User: The target is mRNA interferase from Enterococcus: MVRQGDILFIDLNPTKGNEMAKKRPCVVVSNDYYNKSFNTVLVMPISSSKKYLEEKFVRSNAFQTVTETQKSKVQGTILCQHIRSVDLLHRSNLEVVDTVTAEMKERLSEITKYFF

The starting antibody Fv, with each chain numbered sequentially, is: VH: EVQLQESGPSLVKPSQTLSLTCSVTGDNVEYQIWSWIRKFPGNKLEYMGYITYEGETGYHPSLKSRISITRDTSKNQYYLQLNSVTTEDTATYYCASGNLIVWGAGTTVTVSS VL: DIVLTQSPATLSVTPGDSVSLSCRASQSVRNYLHWYQQKSHESPRLLIKYASTLMSGIPSRFSGSGSGTDFTLSINSVETEDFGMYFCQQDYSELPTFGGGTKLEIK

Backbone model:
């Protein structure tokens, strides 16, 4: 079962326009009750691009730099504004490859409140 | 745990292509950014390049015209090709995870006639 | 790209001494500066990530400080297993770079 804060590789294709595409690491941001109750989960993609280390991105809550994960496998920047509902069964192999820290999980939960 | 093992020739002649393989165990080669690094005689380290989750590559500018990093997901391996080698390419070559936490043992390559 | 300058090139000490190794970046890398130890015939080992965060399993006699352009690795009471090469590395830019290294050797 996937949990809030879990990171999976998810095929985001097909996409249009400025949507994040391709198979990439994504963090599950929907909580565990949501994930158990529905056939889709809410995820935020991770980008490995170093451009997000620039000050204009670092100042924005929409860009969360990943400096620590539980297994130290995934690195990059969480693009919070690209939050997306996905069907994990059909877009991934359901393999949890890493998990964000408890601190990051709480921070992402606070950031999602900003969107609503 | 993730383990990395380099393999390839220990001796390559000038002007030939150096080809190295990194075998990955304990992780899927698609789930990490993977790197090649080399250490010259004299203990200088050079980051050579990477391959990302999506298969995109980035290379050291001085190597860009002759380096290639690829991967084969079915074999769980990634590769270094360095064309047109000279004696200045004599070094110990390491594969490593993109965050440079997990390293292979290294393989020493001598470029000599 | 970003040049990391390490000093001194060689540091000769007796076990029990405390030492500091310097790394200076040609431009700010914020805290994206990491420290590695490499002993003879071994692969580099990450000691400190993000300037000051000690990796799990690394003795507490190692510590790191600094940000921006000036960074220090400190070893309190050097032990015999600490002799070897020390490298700083930045990953702020697209391509990581390494410093030239400091050799820590027995006096």
């Amino acid at each position: 079962m996937v949990r809030q804060g879990d990171i999976l590789f998810i095929d985001l294709n097909p996409t249009k326009g400025n949507e994040m595409a391709k198979k990439r690491p994504c963090v599950v941001v929907s909580n565990d009750y949501y994930n158990k109750s529905f056939n889709t989960v809410l995820v935020m993609p991770i980008s490995s691009s170093k451009k997000y280390l620039e000050e204009k991105f670092v100042r924005s809550n929409a860009f969360q730099t990943v400096t620590e994960t539980q297994k130290s496998k995934v690195q990059g920047t969480i693009l919070c504004q690209h939050i997306r509902s996905v069907d994990l069964l059909h877009r991934s192999n359901l393999e949890v490859v890493d998990t964000v820290t408890a601190e990051m999980k709480e921070r992402l939960s606070e950031i999602t409140k900003y969107f609503f | 745990e993730v383990q990395l093992q380099e393999s390839g020739p220990s001796l390559v002649k000038p002007s030939q292509t150096l080809s190295l393989t990194c075998s990955v165990t304990g992780d899927n080669v698609e789930y990490q950014i993977w790197s090649w690094i080399r250490k010259f005689p004299g203990n200088k380290l050079e980051y050579m390049g990477y391959i990302t989750y999506e298969g995109e590559t980035g290379y050291h500018p001085s190597l860009k015209s002759r380096i290639s990093i690829t991967r084969d997901t079915s074999k769980n391996q990634y590769y270094l090709q360095l064309n047109s080698v000279t004696t200045e390419d004599t070094a110990t070559y390491y594969c490593a995870s993109g965050n440079l936490i997990v390293w292979g043992a290294g393989t020493t390559v001598t470029v000599s006639s | 790209d970003i040049v990391l300058t390490q000093s001194p090139a060689t540091l000769s000490v007796t076990p029990g001494d405390s030492v500091s190794l310097s790394c200076r970046a040609s431009q700010s890398v914020r805290n994206y500066l990491h420290w590695y130890q490499q002993k003879s015939h071994e692969s580099p080992r990450l000691l400190i990530k993000y300037a000051s965060t000690l990796m799990s399993g690394i003795p507490s006699r190692f510590s790191g400080s600094g940000s921006g352009t000036d960074f220090t690795l400190s070893i309190n009471s050097v032990e015999t297993e600490d002799f070897g090469m020390y490298f700083c590395q930045q990953d702020y830019s697209e391509l990581p770079t390494f410093g030239g290294g400091t050799k820590l050797e027995i006096k």

Advisor: All structures and effects on binding described here are computed predictions, not laboratory measurements.

User: VH Tyr31 rests against target Phe9, Glu95 and Val97 and hydrogen-bonds to Asn93 and Glu95. VL Tyr50 touches target Thr67, and the VL Ser93 backbone bonds to target Lys50. Does the VH Tyr31Glu + VL Tyr50Trp + VL Ser93Thr candidate lose affinity?

Advisor: Yes, predicted affinity is lost. Both VL replacements keep the old contacts, and Trp50 adds a hydrogen bond to the target's Thr67 backbone. VH Glu31 still touches target Phe9 and takes over VH Glu30's salt bridge to target Lys23, but loses the tyrosine's other contacts and sits near the negative target Glu95. Repulsion may contribute, though no mutation is isolated here.

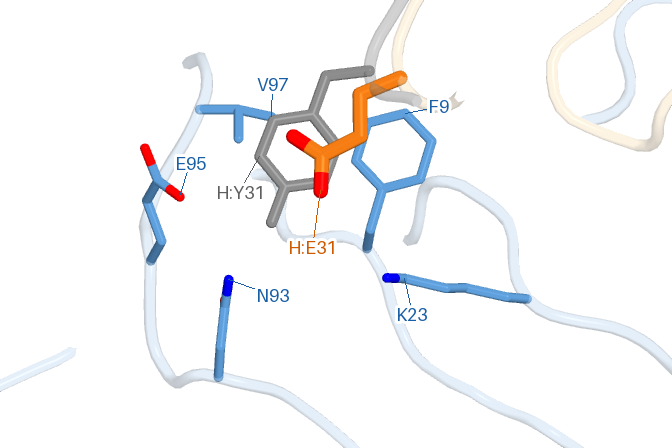
VH Tyr31Glu, with the old side chain gray, the new one orange, and target Phe9, Lys23, Asn93, Glu95 and Val97 blue. Each close-up shows one of several predicted models, with close polar atoms joined by dashes; the text goes by what most predictions agree on, which may be fewer bonds.

User: VH Tyr53, in CDR-H2, lies against target Phe9, Pro25 and Ser48 and hydrogen-bonds to the Gln75 backbone. Verdict on VH Tyr53Leu?

Advisor: Strongly detrimental, in the prediction. No reliable binding arrangement emerges, so the new contacts are unknown. Leucine is hydrophobic, but probably cannot stand in for a flat ring with a hydroxyl.

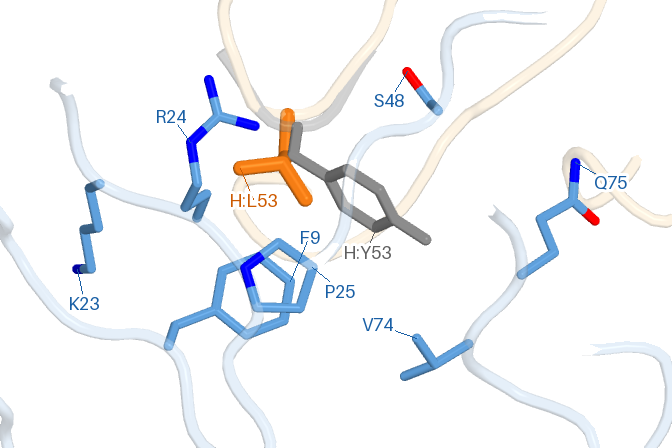
VH Tyr53Leu, overlaid on the earlier pose, with target Phe9, Pro25, Ser48 and Gln75.

User: Does VH Tyr53Met, at that same site by target Phe9 and Pro25, tend to improve or spoil binding?

Advisor: It is predicted to spoil it badly, leaving the antibody's placement uncertain. Methionine can bend to fit many pockets, so flexible hydrophobic bulk seems insufficient here.

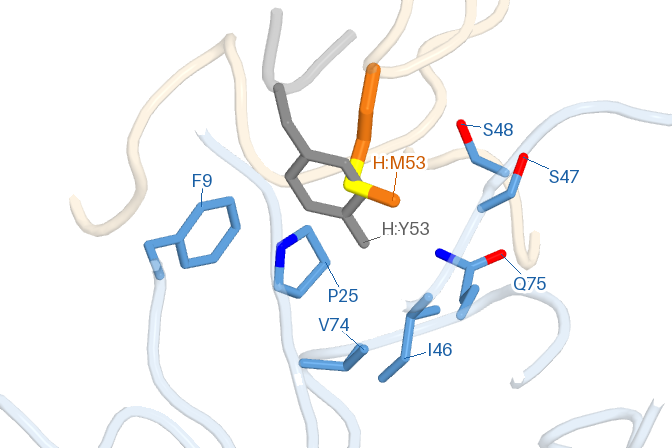
VH Tyr53Met among target Phe9, Pro25, Ser48 and Gln75.

User: VH Tyr31 covers the target's Phe9 and Val97, while VL Tyr32 and Tyr50 meet target Leu53 and Thr67, respectively. Is binding preserved with VH Tyr31Ala + VL Tyr32Trp + VL Tyr50Ser?

Advisor: No, modelled binding is greatly reduced, with no dependable structure to inspect. Removing two rings while enlarging another plausibly disrupts the fit, but their effects cannot be separated.

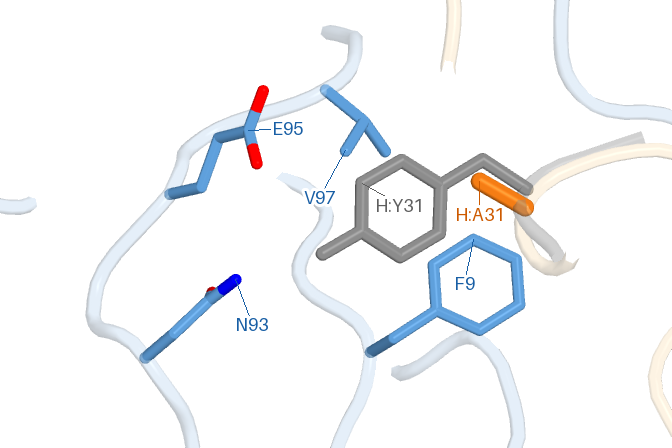
VH Tyr31Ala, overlaid on the earlier pose, with target Phe9, Asn93, Glu95 and Val97.

User: VL Arg30, in CDR-L1, hydrogen-bonds to the backbone of target Leu53. Does VL Arg30Lys bind more tightly than the baseline?

Advisor: No, predicted binding is essentially unchanged, and the starting design remains the baseline. Lysine keeps that bond and adds a salt bridge to target Glu55, while VH Tyr31 loses its hydrogen bond to target Glu95. The changes may offset each other.

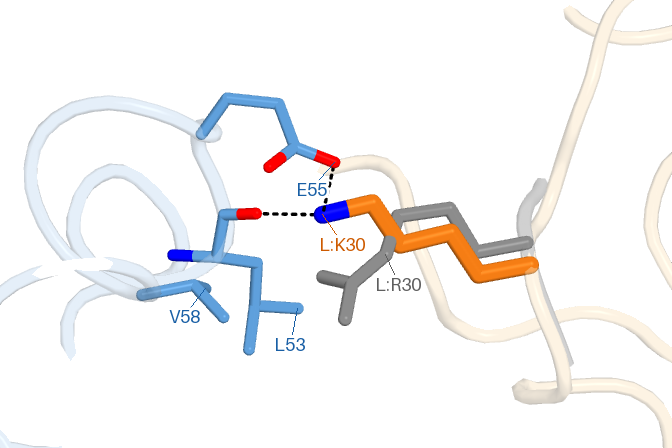
VL Arg30Lys beside target Leu53, Glu55 and Val58.

User: VL Pro96, in CDR-L3, has no persistent contact with the target. With VL Pro96Ser, is binding tightened or loosened?

Advisor: Tightened, by the look of the prediction, so this becomes the baseline. Serine makes no lasting contact either, leaving the gain unexplained by contacts. Releasing proline's backbone constraint might let the loop settle more favorably.

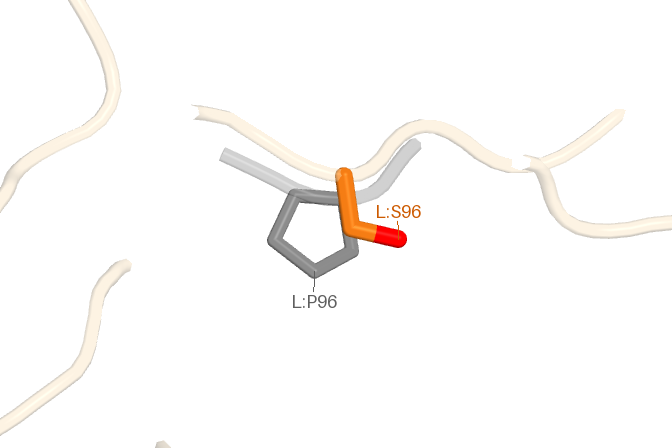
VL Pro96Ser, with no target residue near enough to draw.

User: VL Tyr32, in CDR-L1, leans on Leu53 in a target helix. Does the VL Tyr32Asn candidate lose affinity?

Advisor: Yes, computed affinity falls. Asparagine has no stable hold on the target, probably being too short and polar to cover the leucine. New contacts from VH Thr52, Tyr53 and Glu54 to target Ser48 do not compensate.

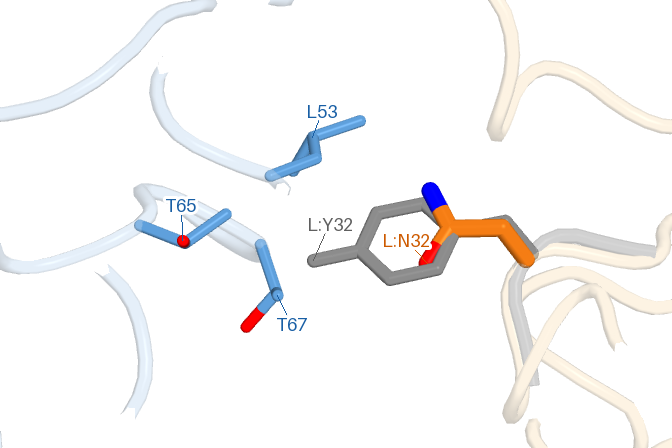
VL Tyr32Asn with target Leu53, Thr65 and Thr67.

User: The baseline still has VH Tyr53 against target Phe9, Pro25 and Ser48. Verdict on VH Tyr53Thr?

Advisor: Severely detrimental to predicted binding, with no trustworthy placement. Threonine has a hydroxyl, but presumably lacks the reach and broad packing surface of tyrosine.

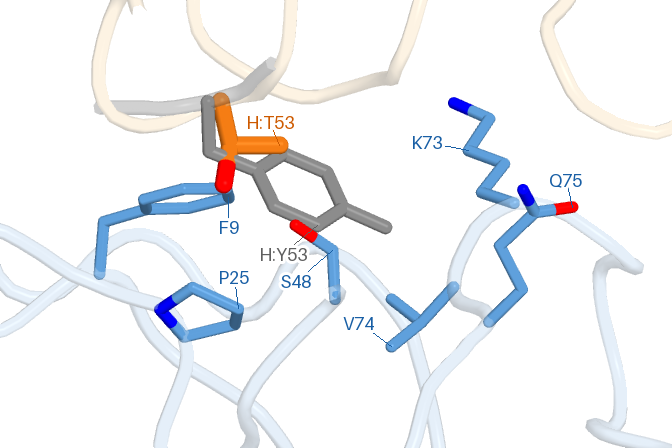
VH Tyr53Thr near target Phe9, Pro25, Ser48 and Gln75.

User: That tyrosine also bonds to the target's Gln75 backbone. Could you tell me whether VH Tyr53Asn improves or spoils binding?

Advisor: It is expected to spoil it severely, and the complex is again too uncertain to read. Neither polar nor aliphatic replacements serve, suggesting that this site needs the ring, perhaps together with its hydroxyl.

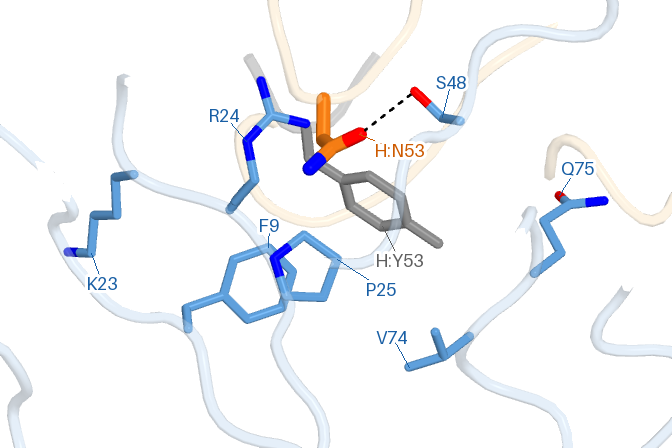
VH Tyr53Asn alongside target Phe9, Pro25, Ser48 and Gln75.

User: VL Arg30 now only grazes target Leu53 and Val58, and the backbones of VL Asp91 and Ser93 hydrogen-bond to target Lys50. Is binding preserved with VL Arg30Leu + VL Asp91Glu + VL Ser93Lys?

Advisor: Yes, essentially preserved in the prediction, so the baseline stays. All three new residues make only glancing contact, and VH Asn99 loses its bond to the target's Ser72 backbone. Added VH contacts with target Lys23 and Ser48 may balance the losses.

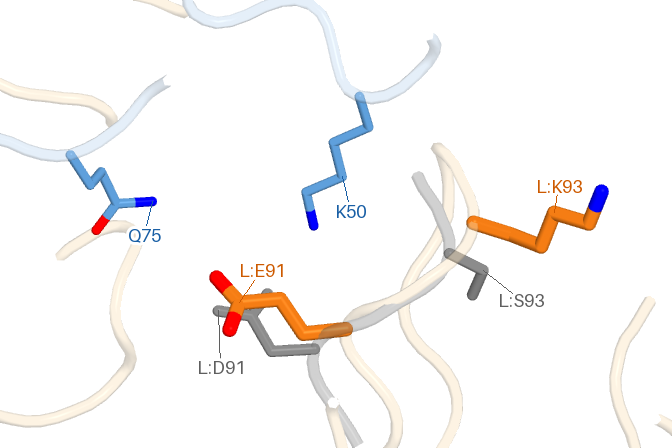
VL Asp91Glu + VL Ser93Lys with target Lys50 and Gln75.

User: VH Tyr31, in CDR-H1, sits on target Phe9 and Val97 and bonds to Asn93 and Glu95. Does VH Tyr31Asp bind more tightly than the baseline?

Advisor: No, modelled binding is weaker. Aspartate keeps only the packing against target Phe9 and brings a like charge near Glu95, while VH Glu30 loses its salt bridge to target Lys23. This echoes the glutamate candidate and suggests that an acid suits this partly hydrophobic, partly acidic patch poorly.

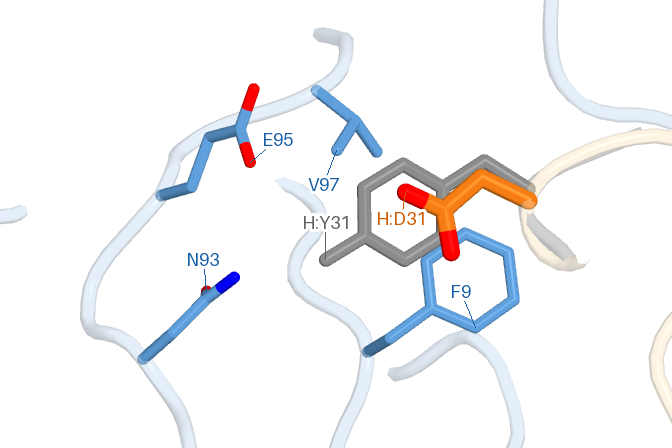
VH Tyr31Asp facing target Phe9, Asn93, Glu95 and Val97.

User: VL Arg30 brushes target Leu53 and Val58, VL Thr53 has no regular target partner, and VL Glu94 just reaches target Lys50. With VL Arg30Ser + VL Thr53Glu + VL Glu94Arg, is binding tightened or loosened?

Advisor: Greatly loosened, according to the prediction, which gives no credible bound arrangement. Placing arginine near target Lys50 could cause repulsion, but either accompanying mutation may also be responsible.

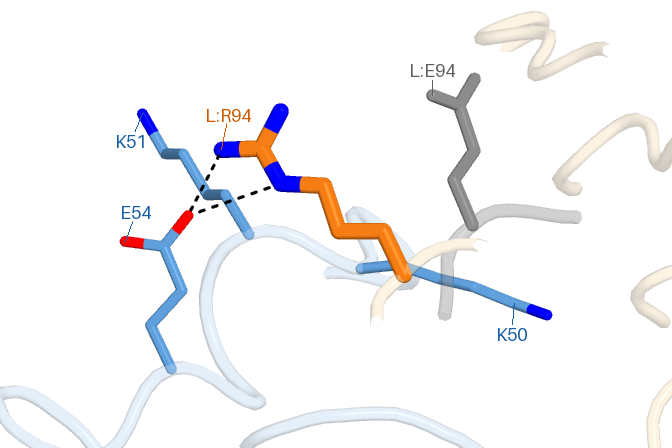
VL Glu94Arg with target Lys50, Lys51 and Glu54.

User: VH Glu56, in CDR-H2, forms a salt bridge with Lys22 in a target loop. Does the VH Glu56Asp candidate lose affinity?

Advisor: No, it gains predicted affinity and joins VL Pro96Ser in the baseline. The bridge survives, VH Thr52 now packs against target Ser48, and VH Tyr53 and Glu54 bond to that serine's backbone. VL Lys49 loses its bridge to target Glu68, and VL Asp91 its backbone bond to target Lys50. The shorter acid may draw CDR-H2 closer to the target.

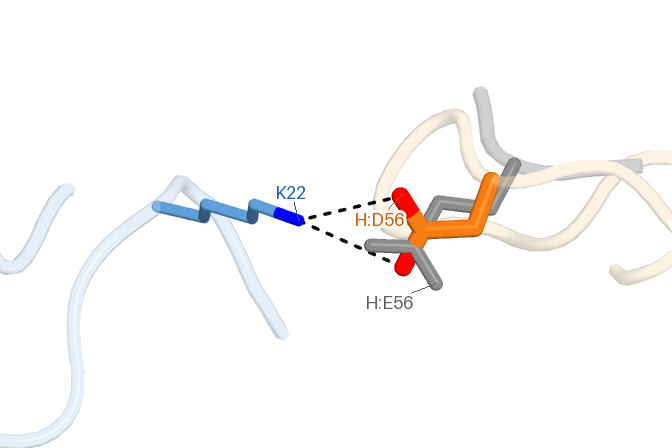
VH Glu56Asp beside target Lys22.

User: VL Tyr32 now contacts both Leu53 and Thr67 of the target. Verdict on VL Tyr32Ser?

Advisor: Detrimental, as modelled. Serine maintains neither contact, and a new salt bridge from VL Arg30 to target Glu55 does not make up for it. As with asparagine, a small polar side chain seems unable to span the gap.

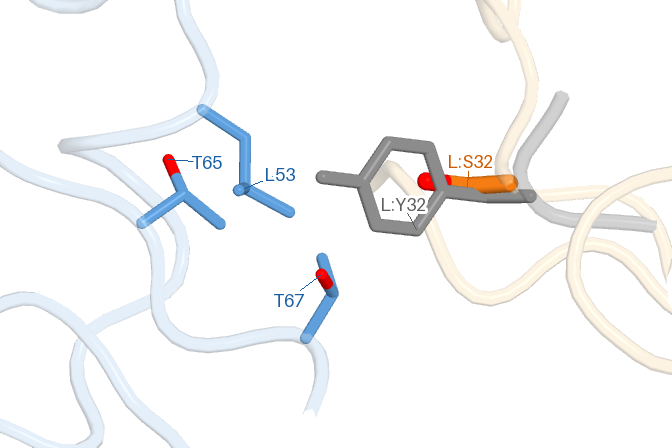
VL Tyr32Ser with target Leu53, Thr65 and Thr67.

User: VH Ile33, in CDR-H1, nestles against target Ser48 and Gln75. Does VH Ile33Leu tend to improve or spoil binding?

Advisor: It tends to spoil predicted binding. Leucine touches the same residues, but VH Gln32 loses its bond to the target's Lys73 backbone, and VH Thr52's packing and Tyr53's hydrogen bond at target Ser48 disappear. VH Asp27 gains a bridge to target Lys73, and VL Asp91 a backbone bond to target Lys50. Isoleucine's branching may help position its neighbors.

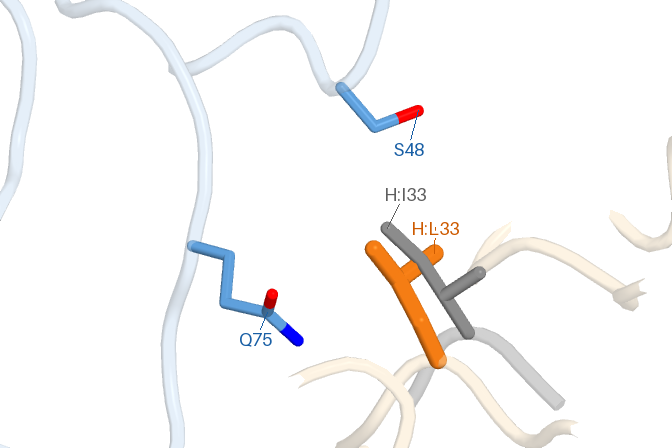
VH Ile33Leu against target Ser48 and Gln75.

User: VH Thr52 packs against target Ser48. In CDR-L3, VL Asp91 now forms a salt bridge with target Lys50, which VL Glu94 only skims. Is binding preserved with VH Thr52Ala + VL Asp91Gly + VL Glu94Asp?

Advisor: Preserved and improved in the prediction, so all three are kept. VL Gly91 trades the bridge for a backbone hydrogen bond to target Lys50. VL Asp94 touches that lysine only lightly, as VH Ala52 does target Ser48. Smaller side chains may ease the fit, but the contacts do not clearly explain the gain, and no single mutation can take credit.

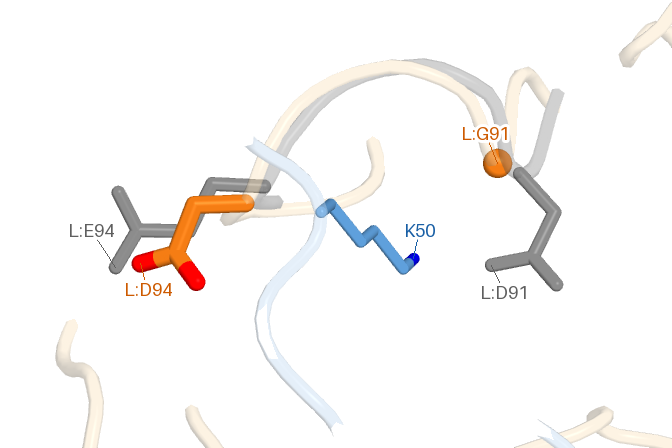
VL Asp91Gly + VL Glu94Asp near target Lys50.

User: Which design is best overall?

Advisor: The one carrying VH Thr52Ala + VH Glu56Asp + VL Asp91Gly + VL Glu94Asp + VL Pro96Ser. It is predicted to bind far better than the start, with a confidently modelled interface.

Its sequence is: VH: EVQLQESGPSLVKPSQTLSLTCSVTGDNVEYQIWSWIRKFPGNKLEYMGYIAYEGDTGYHPSLKSRISITRDTSKNQYYLQLNSVTTEDTATYYCASGNLIVWGAGTTVTVSS VL: DIVLTQSPATLSVTPGDSVSLSCRASQSVRNYLHWYQQKSHESPRLLIKYASTLMSGIPSRFSGSGSGTDFTLSINSVETEDFGMYFCQQGYSDLSTFGGGTKLEIK

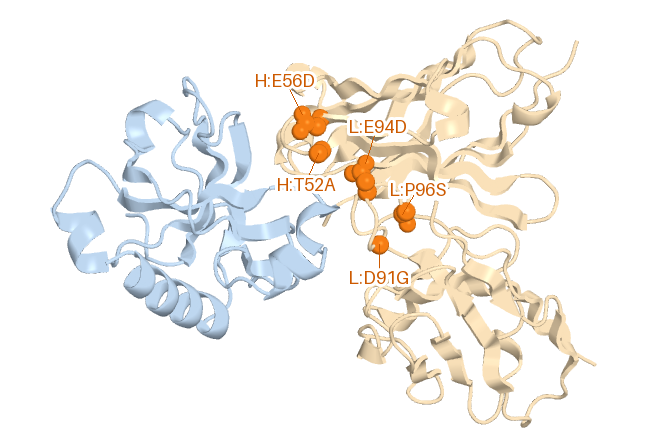
The final complex, with the target pale blue, the binder pale orange, and side chains that differ from the start as orange spheres.

User: What does this target want from a binder?

Advisor: The predictions favor tyrosines at VH 53 and VH 31, both combining packing against target Phe9 with nearby hydrogen bonds. VH Tyr53 looks the least replaceable. Around them, the acids VH Glu30, Glu54 and Asp56 pair with target Lys23, Arg24 and Lys22, respectively. Aspartate is favored over glutamate at VH 56, and isoleucine over leucine at VH 33, against target Ser48 and Gln75.

On VL, the predictions favor keeping the Tyr32 ring against target Leu53. VL Tyr92 and Tyr50 add packing against target Leu53 and Thr67, though neither is tested alone. CDR-L3 does better with serine than proline at VL 96, and VL Gly91 and Asp94 are favored as a set with VH Ala52. VL 30 appears more tolerant.

The predictions argue against aliphatic or small polar residues at VH 53, acids at VH 31 and small polar residues at VL 32. More tentatively, they discourage a positive charge at VL 94, near target Lys50.